Mutating an antibody Fv against ribonuclease VapC

Target, bacterial ribonuclease VapC: MRYLLDTNIVSFHIRRSSAALQRRLRRVRAGSVALSVVTEMELRYGLARDPALRIAPLVEAFLAGITILPLDSDVARAYARARAQLEAKGTPIGPLDLMIGAHALAVGATLVTSDMREFRRIQGLRVVDWTGLSGPAHRT

Starting Fv: VH: QVQLVQSGAEVKKPGASVKVSCKASGYTITISFISWVRQAPGQGLEWMGWIMTYFALRNYAQKLQGRVTMTTDTSTSTAYMELRSLRSDDTAVYYCARDRPNKYNYIDLWGRGTLVTVSS VL: DIQMTQSPSSVSASVGDRVTITCRASQGISYKLAWYQQKPGKAPKLLIYAASSLASGVPSRFSGSGSGTDFTLTISSLQPEDFATYYCQQARNSSFTFGGGTKVEIK

This is the structural model for those sequences.
């Protein structure tokens, strides 16, 4: 397992709004990409909020095919450490995003996100933007 | 009528590659999960992997990692399975199958099978 | 990987007999188990999905039960067309594994 996709990346992919993302996903090793169950929770909330959503069958098909990782005590430990460090620096991150970032830390995966600035605050987390929206000029 | 039509039998030598085709008719292959399953003579079923091209999703059996590639051609509604570096124990009937993309993931439609014989 | 242990490997039975086939997963798979029937020279056919749900067109003499690690396929009254090989399959986490098969033969 090498990559974890955040919720916004999944939304770009389902809506097919990034050709760069599609090209990269075609090249990665089979079985190397997963989601946090937190991302599944957010996607399923979107389905529950709008039962007539036209893309609902596509969301279900995507979730059926992709590996979804459960939360466990290793994620809880990574979350607690990352939260304490961010609060000590006065740079908090939204709680769902922090869970996703901590999940990537705990499993040793690179997080794929379009929000490079937020996730780079999490110490030790490898992040990449396969959409190109964050721009290459920003380094941490 | 919904069906999966597979390419004909093949005979190969060790070290060669084989590419089996599976044409879908009566439904849209692009958003379908297509599984490949093989069965050696007198043996049980062995799952090889699946592909879902619309989202660029693939999963291969660990034992076949590095030797197998699954693709689709959406213009012809055809799925392909390529197995490289063939060995005699790759002799089998190769099935393509439609995997249902719901919460239970089961196979509800099978091709007739393609015999691939690997012999020196 | 999740291993599926299927037993017995074969059973000899007569028309009208009750036949029971078991399948054990090496890890919990909840209800994500399917059963298939295969006759010689033919592709497999779905019988049961989600451990206990009958596929369309499958006779009610077939039933599935179990959850977690232990699963059972039962044929309540064996018919001539039921002589075949039966396979279980787990579907947890997008990776499939088949059991070794159970051949049901005429006695």
């Amino acid at each position: 397992m090498r990559y974890l996709l955040d919720t916004n990346i999944v939304s770009f992919h389902i809506r097919r709004s990034s050709a760069a993302l599609q090209r990269r996903l075609r090249r990665v090793r089979a079985g190397s990409v997963a989601l946090s169950v937190v991302t599944e929770m957010e996607l399923r909330y979107g389905l529950a909020r709008d039962p007539a959503l036209r893309i609902a069958p596509l969301v279900e098909a995507f979730l059926a095919g992709i590996t979804i990782l459960p939360l466990d005590s290793d994620v809880a430990r990574a979350y607690a450490r990352a939260r304490a460090q961010l609060e000590a620096k006065g740079t908090p991150i939204g709680p769902l995003d922090l869970m996703i970032g901590a999940h990537a830390l705990a499993v040793g995966a690179t997080l794929v996100t379009s929000d490079m600035r937020e996730f780079r605050r999490i110490q030790g987390l490898r992040v990449v933007d396969w959409t190109g929206l964050s721009g290459p000029a920003h380094r941490t | 009528q919904v069906q999966l039509v597979q390419s004909g039998a093949e005979v190969k030598k060790p070290g060669a590659s084989v590419k089996v085709s599976c044409k879908a008719s009566g439904y849209t292959i692009t958003i379908s999960f297509i599984s490949w399953v093989r069965q050696a003579p007198g043996q049980g079923l062995e799952w090889m992997g699946w592909i879902m091209t619309y989202f660029a999703l693939r999963n291969y059996a660990q034992k076949l990692q590095g030797r197998v590639t699954m693709t689709t051609d959406t213009s012809t509604s055809t799925a392909y399975m390529e197995l490289r570096s063939l060995r005699s124990d790759d002799t089998a009937v190769y099935y393509c199958a439609r995997d249902r993309p719901n919460k239970y993931n089961y196979i509800d439609l099978w091709g007739r099978g393609t015999l691939v014989t690997v012999s020196s | 990987d999740i291993q599926m242990t299927q037993s017995p490997s074969s059973v000899s039975a007569s028309v009208g007999d009750r036949v029971t086939i078991t399948c054990r997963a090496s890890q919990g798979i909840s209800y994500k188990l399917a059963w298939y029937q295969q006759k010689p020279g033919k592709a497999p056919k779905l019988l049961i999905y989600a451990a206990s749900s009958l596929a369309s067109g499958v006779p009610s003499r077939f039933s599935g039960s179990g959850s977690g690690t232990d699963f059972t396929l039962t044929i309540s009254s064996l018919q001539p067309e039921d002589f075949a090989t039966y396979y279980c399959q787990q579907a947890r986490n997008s990776s499939f594994t088949f059991g070794g098969g159970t051949k049901v033969e005429i006695k």

The site was largely helical, spanning VapC His13 to Arg16, Gln22 to Gly31 and Leu58 to Thr67. The starting Fv met it mainly through CDR-H2, with help from heavy-chain Phe33 and Pro101. Numbering ran sequentially along each chain. All structures and outcomes here came from prediction, not measurement. Each round was compared with the parent sequence, the best design up to that point.

1. Heavy-chain Tyr54Met and Phe55Leu gave a variant expected to be a weaker binder. In the parent's CDR-H2, Tyr54 lay against VapC Arg16 and Leu58, and Phe55 against VapC His13, Ile14, Leu58 and Phe62. With both rings removed, the Fv could not be placed reliably, and neither mutation could be singled out.

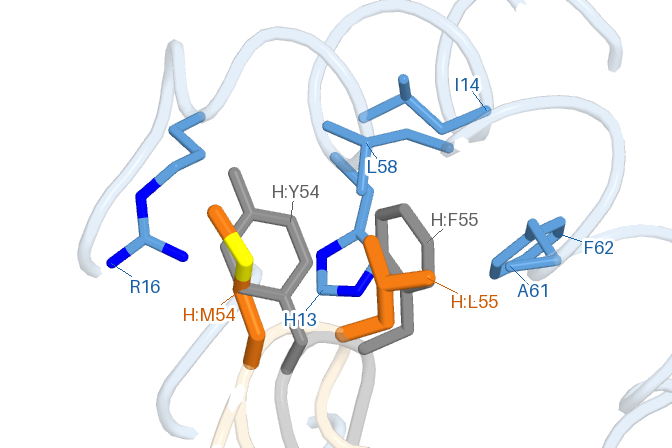
Heavy-chain Tyr54Met and Phe55Leu near VapC His13, Arg16, Leu58 and Phe62, with old side chains gray, new ones orange and target residues blue. Here and below, any dashes link polar atoms that lie close in one sampled model; the text goes by what most predictions agree on, which may be fewer bonds.

2. With heavy-chain Ile34Met and Met52Phe, the Fv was expected to be a stronger binder, and it became the parent sequence. Position 34 made no lasting contact either way. In CDR-H2, Met52 had only grazed VapC Ala61, whereas phenylalanine rested on it, perhaps because a flat ring covers a small side chain well. Heavy-chain Tyr54 also gained a hydrogen bond to the VapC Ile14 backbone, and heavy-chain Phe33 shifted from VapC Ala61 to Ala64.

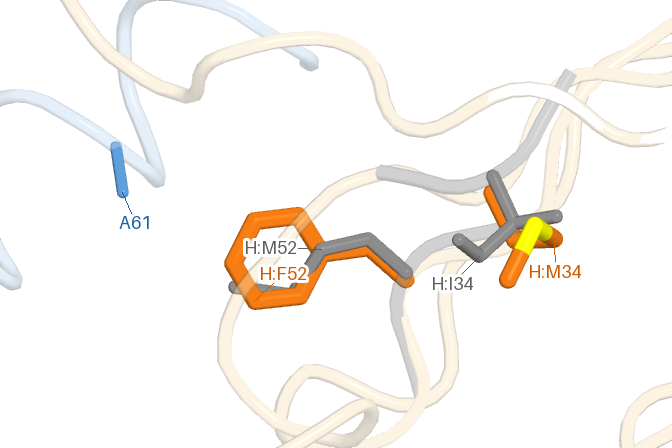
Heavy-chain Ile34Met and Met52Phe, shown with VapC Ala61.

3. Heavy-chain Tyr54Arg and Ala56Ile were expected to make a much weaker binder. No dependable complex emerged. Arginine may have been repelled by VapC Arg16, where the tyrosine had rested, and isoleucine may have crowded the alanine's spot against VapC Leu25 and Arg26.

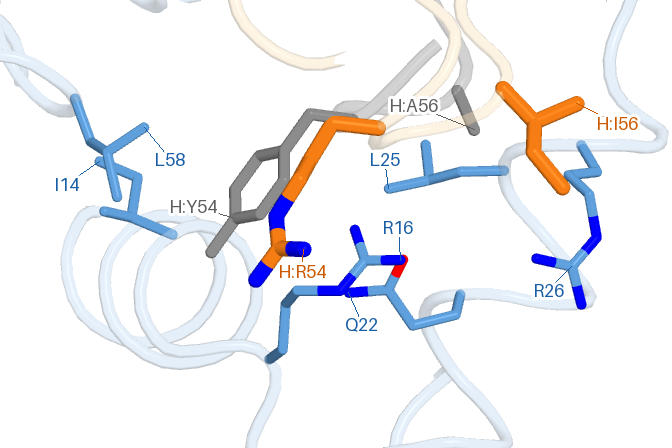
Heavy-chain Tyr54Arg and Ala56Ile overlaid on the parent pose, near VapC Arg16, Leu25 and Arg26.

4. Pairing heavy-chain Arg58Thr with light-chain Asn93Leu produced what was expected to be a far weaker binder. Arg58 had hydrogen-bonded to the backbone of VapC Leu25, Arg26 and Val28, while Asn93 had no stable contact. The variant's placement was uncertain, but threonine was probably too short to reach that backbone.

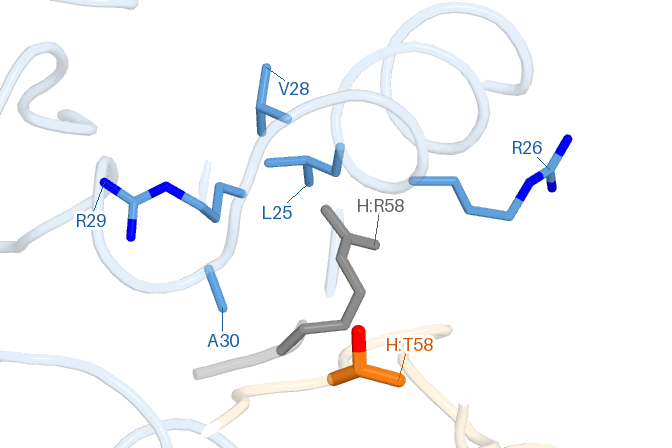
Heavy-chain Arg58Thr beside VapC Leu25, Arg26 and Val28.

5. After heavy-chain Phe55Val and Pro101Val, a much weaker binder was expected. Phe55 had covered a hydrophobic patch including VapC Ile14, Leu58 and Phe62, and Pro101 in CDR-H3 had touched VapC Ala61. No clear binding mode remained. Short, beta-branched valine may have underfilled the patch, or losing proline may have loosened CDR-H3.

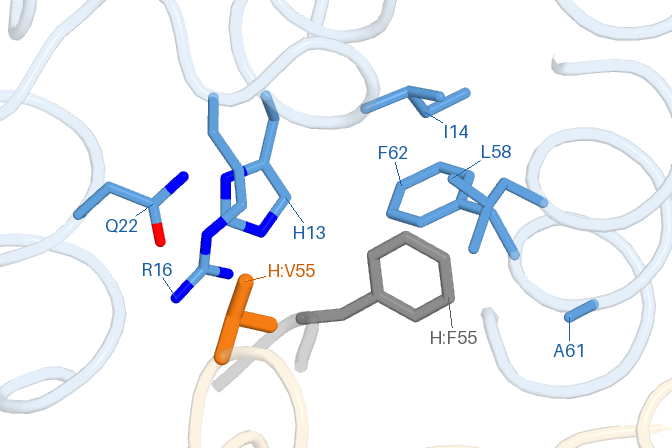
Heavy-chain Phe55Val overlaid on the parent pose, among VapC Ile14, Leu58 and Phe62.

6. Heavy-chain Phe55Leu and Asn102Gly gave a variant expected to be a stronger binder, and both were carried forward. Leu55 kept the backbone hydrogen bond to VapC His13 and the packing against Ala61 and Phe62, but gave up the ring's other contacts. Heavy-chain Phe52 now reached VapC Leu58, suggesting that the neighbors shared the patch differently. Gly102 lost the asparagine's faint contact with VapC Ala64. Leucine's acceptance here cast suspicion on Tyr54Met in round 1, although that variant also lacked Phe52.

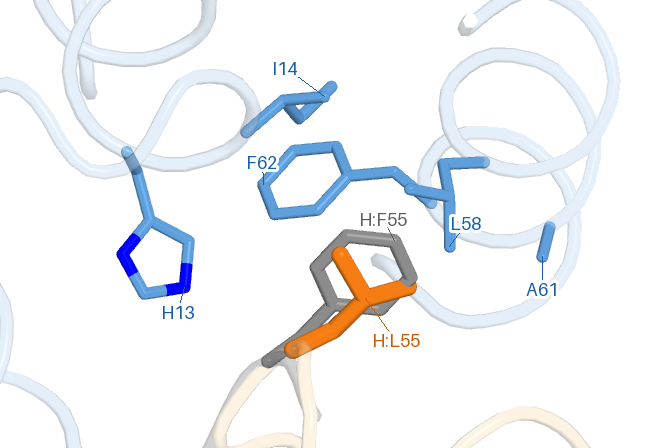
Heavy-chain Phe55Leu among VapC His13, Leu58, Ala61 and Phe62.

7. The Fv carrying heavy-chain Tyr54Leu and Arg58Ser was expected to be a far weaker binder. It found no convincing position on the target. Leucine could not supply the tyrosine's hydrogen bond to VapC Ile14, and serine probably lacked the reach of the arginine, which had lain against VapC Ala30.

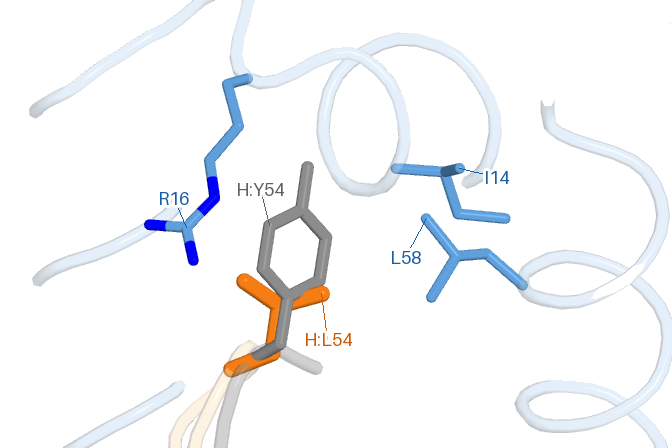
Heavy-chain Tyr54Leu overlaid on the parent pose, near VapC Ile14, Arg16 and Leu58.

8. Heavy-chain Tyr54Asp and light-chain Ser94Phe were expected to yield a much weaker binder. The modelled complex was unreliable. Although aspartate could in principle pair with VapC Arg16, it offered no ring to cover that residue or Leu58. Phenylalanine may also have been too bulky where Ser94 sat against VapC Gly65.

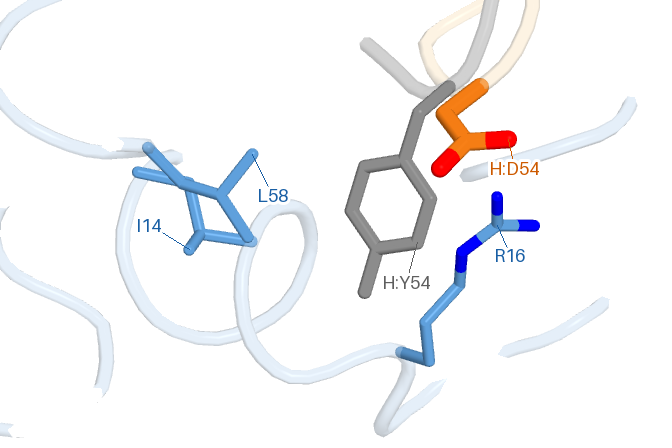
Heavy-chain Tyr54Asp overlaid on the parent pose, near VapC Ile14, Arg16 and Leu58.

9. Heavy-chain Ala56Pro alone was expected to make a far weaker binder. Alanine had nestled against VapC Leu25 and Arg26, and the variant could not be positioned with confidence. Proline restricts the backbone and removes its amide hydrogen, so it plausibly distorted CDR-H2.

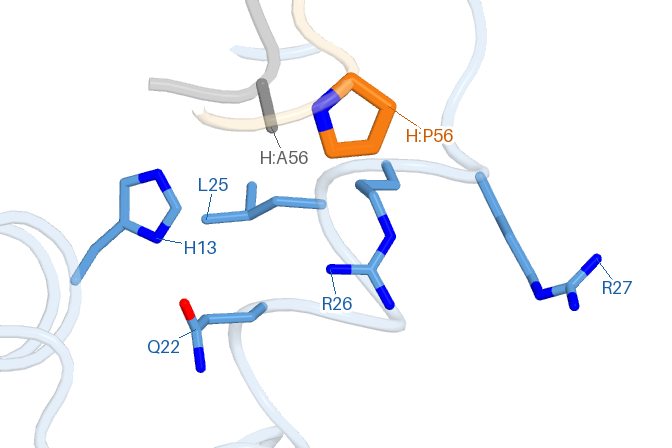
Heavy-chain Ala56Pro overlaid on the parent pose, beside VapC Gln22, Leu25 and Arg26.

10. With heavy-chain Phe33Met and Asn105Trp, a much weaker binder was expected. Phe33 in CDR-H1 had covered VapC Ala61 and Gly65, but methionine held no contact. Asn105 in CDR-H3 had only brushed VapC Ala64, whereas tryptophan spread over Ala61, Ala64 and Gly65. Covering the same helix from another loop apparently did not replace Phe33, or the tryptophan carried its own cost.

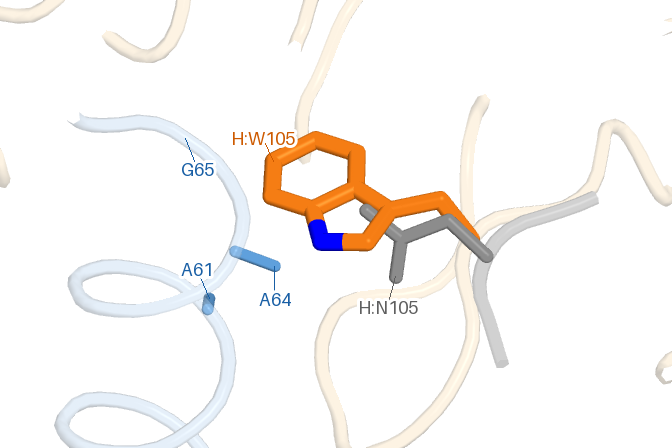
Heavy-chain Asn105Trp beside VapC Ala61, Ala64 and Gly65.

11. Heavy-chain Phe52Asp and Asn105Ile gave a variant expected to be a far weaker binder. No trustworthy arrangement was found. Asn105 had little contact to lose, so the likelier cause was putting a charge where Phe52 had covered nonpolar VapC Leu58 and Ala61.

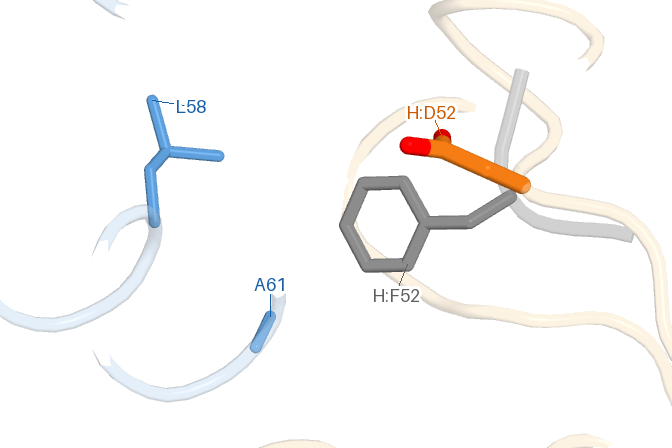
Heavy-chain Phe52Asp overlaid on the parent pose, near VapC Leu58 and Ala61.

12. Combining heavy-chain Leu55Ile and Leu57Met was expected to produce a much weaker binder. Both leucines had pressed against VapC Phe62, and the variant had no well-defined placement. Since both mutations preserved hydrophobicity, side-chain shape probably mattered at one or both positions.

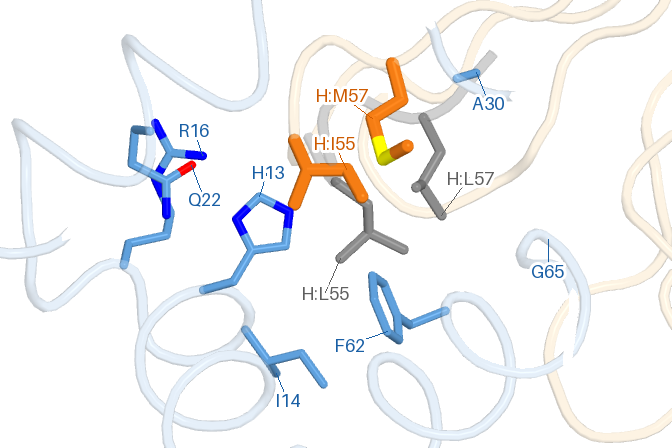
Heavy-chain Leu55Ile and Leu57Met near VapC His13, Phe62 and Gly65.

13. The Fv with heavy-chain Phe52Leu and Leu55Phe was expected to be a weaker binder. Phe55 regained its packing against VapC His13, Ile14 and Leu58, but Leu52 lost VapC Leu58 and scarcely reached Ala61. The ring thus seemed more useful at position 52 than at 55.

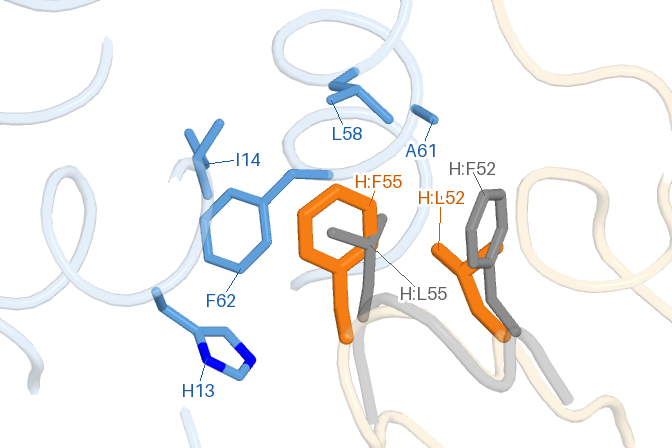
Heavy-chain Phe52Leu and Leu55Phe among VapC Ile14, Leu58, Ala61 and Phe62.

14. Heavy-chain Tyr104Asn and light-chain Ala55Gln were expected to make a stronger binder, and both entered the parent sequence. Tyr104 had made no consistent contact, whereas the smaller asparagine settled against VapC Ala64. Heavy-chain Ile31 also reached VapC Leu58. Light-chain position 55 had no steady contact before or after, making the CDR-H3 mutation the likelier, though unproven, contributor.

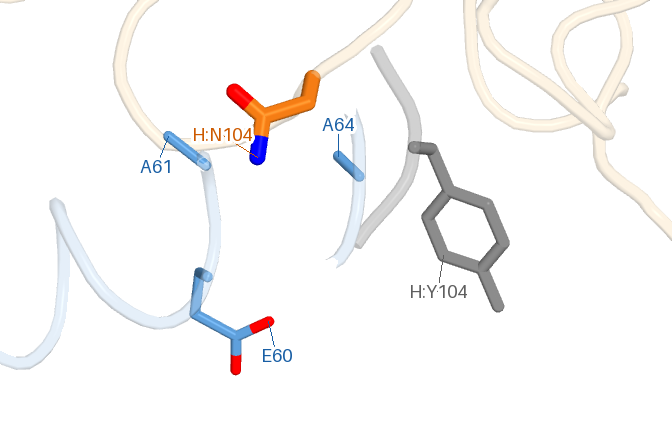
Heavy-chain Tyr104Asn near VapC Glu60, Ala61 and Ala64, with the earlier Fv overlaid on the variant's pose.

15. After heavy-chain Phe33Met and Asn104Asp, the Fv was expected to be a far weaker binder. Its position on the target was unresolved. As in round 10, the ring over VapC Ala61 and Gly65 had been removed, although a new charge beside VapC Ala64 could also have hurt.

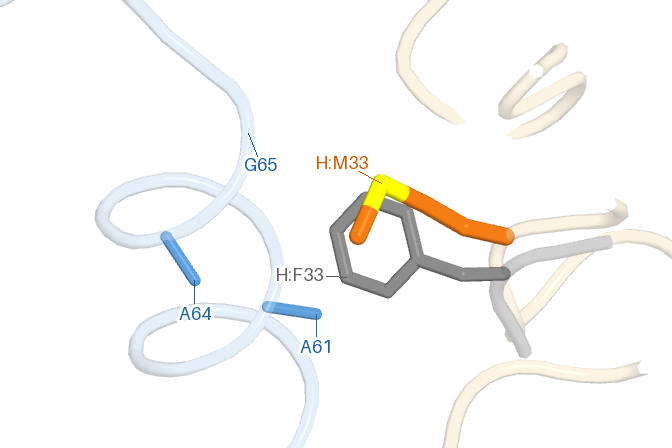
Heavy-chain Phe33Met beside VapC Ala61, Ala64 and Gly65.

16. Heavy-chain Arg58Trp alone was expected to give a stronger binder, and it was kept. Arginine had hydrogen-bonded to the backbone of VapC Leu25, Arg26 and Val28. Tryptophan retained bonding to the latter two, lay against Val28 and Arg29, and formed a backbone-to-backbone hydrogen bond with Ala30. Nearby, heavy-chain Trp50, Leu55 and Leu57 gained VapC Ala30, Ile14 and Ile66 respectively, while a few other contacts lapsed. The indole probably suited this arginine-rich stretch by offering a hydrogen-bond donor and a broad surface without positive charge.

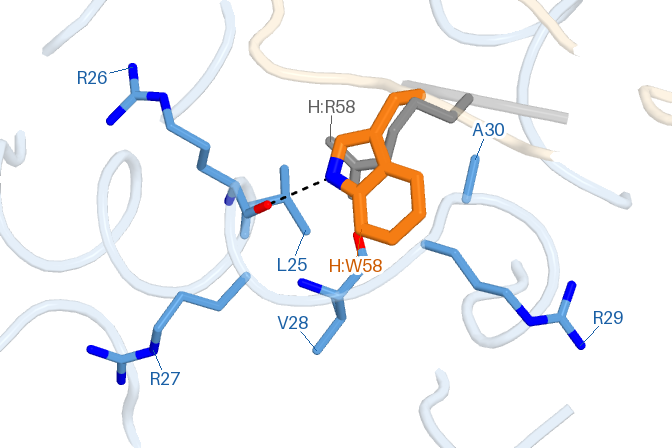
Heavy-chain Arg58Trp along VapC Leu25 to Ala30.

17. With heavy-chain Tyr54Ile and Ala56Asn, a much weaker binder was expected. Ile54 kept the backbone hydrogen bond to VapC Arg16 but lost the bond to Ile14 and the packing against Arg16 and Leu58. Asn56 stayed against VapC Arg26 and added a hydrogen bond to Gln22, which apparently did not compensate.

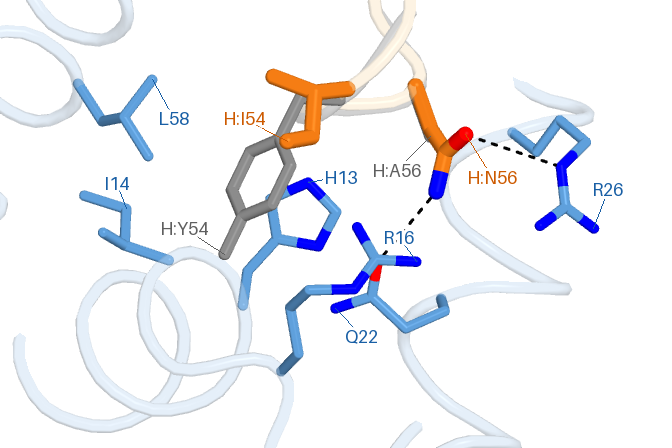
Heavy-chain Tyr54Ile and Ala56Asn near VapC Ile14, Arg16, Gln22 and Arg26.

The best design came from round 16 and was expected to be a far stronger binder than the starting Fv, with a confidently predicted interface. It carried heavy-chain Ile34Met, Met52Phe, Phe55Leu, Arg58Trp, Asn102Gly and Tyr104Asn, plus light-chain Ala55Gln.

Final Fv: VH: QVQLVQSGAEVKKPGASVKVSCKASGYTITISFMSWVRQAPGQGLEWMGWIFTYLALWNYAQKLQGRVTMTTDTSTSTAYMELRSLRSDDTAVYYCARDRPGKNNYIDLWGRGTLVTVSS VL: DIQMTQSPSSVSASVGDRVTITCRASQGISYKLAWYQQKPGKAPKLLIYAASSLQSGVPSRFSGSGSGTDFTLTISSLQPEDFATYYCQQARNSSFTFGGGTKVEIK

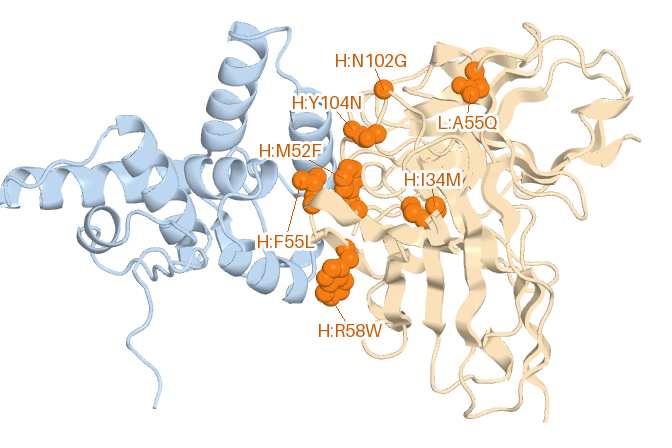
The final complex, with VapC pale blue, the Fv pale orange and side chains that differ from the start as orange spheres.

The predictions favored an interface carried by heavy-chain CDR-H2. They preferred an aromatic ring at 52 over VapC Leu58 and Ala61, tyrosine at 54 beside Ile14 and Arg16, leucines at 55 and 57 around Phe62, a small alanine at 56, and tryptophan at 58 along Arg26 to Ala30. Around this core, heavy-chain Phe33 covered VapC Ala61 and Gly65, heavy-chain Asn59 hydrogen-bonded to VapC Arg29, and compact, neutral residues (heavy-chain Asn104 and Asn105, light-chain Ser94) met VapC Ala64 and Gly65.

In the heavy chain, the predictions disfavored proline at 56. They also went against losing the rings at 33, 52 or 54, beta-branched residues at 55, larger residues at 56 and short ones at 58, although those lessons rested on paired mutations and were less certain.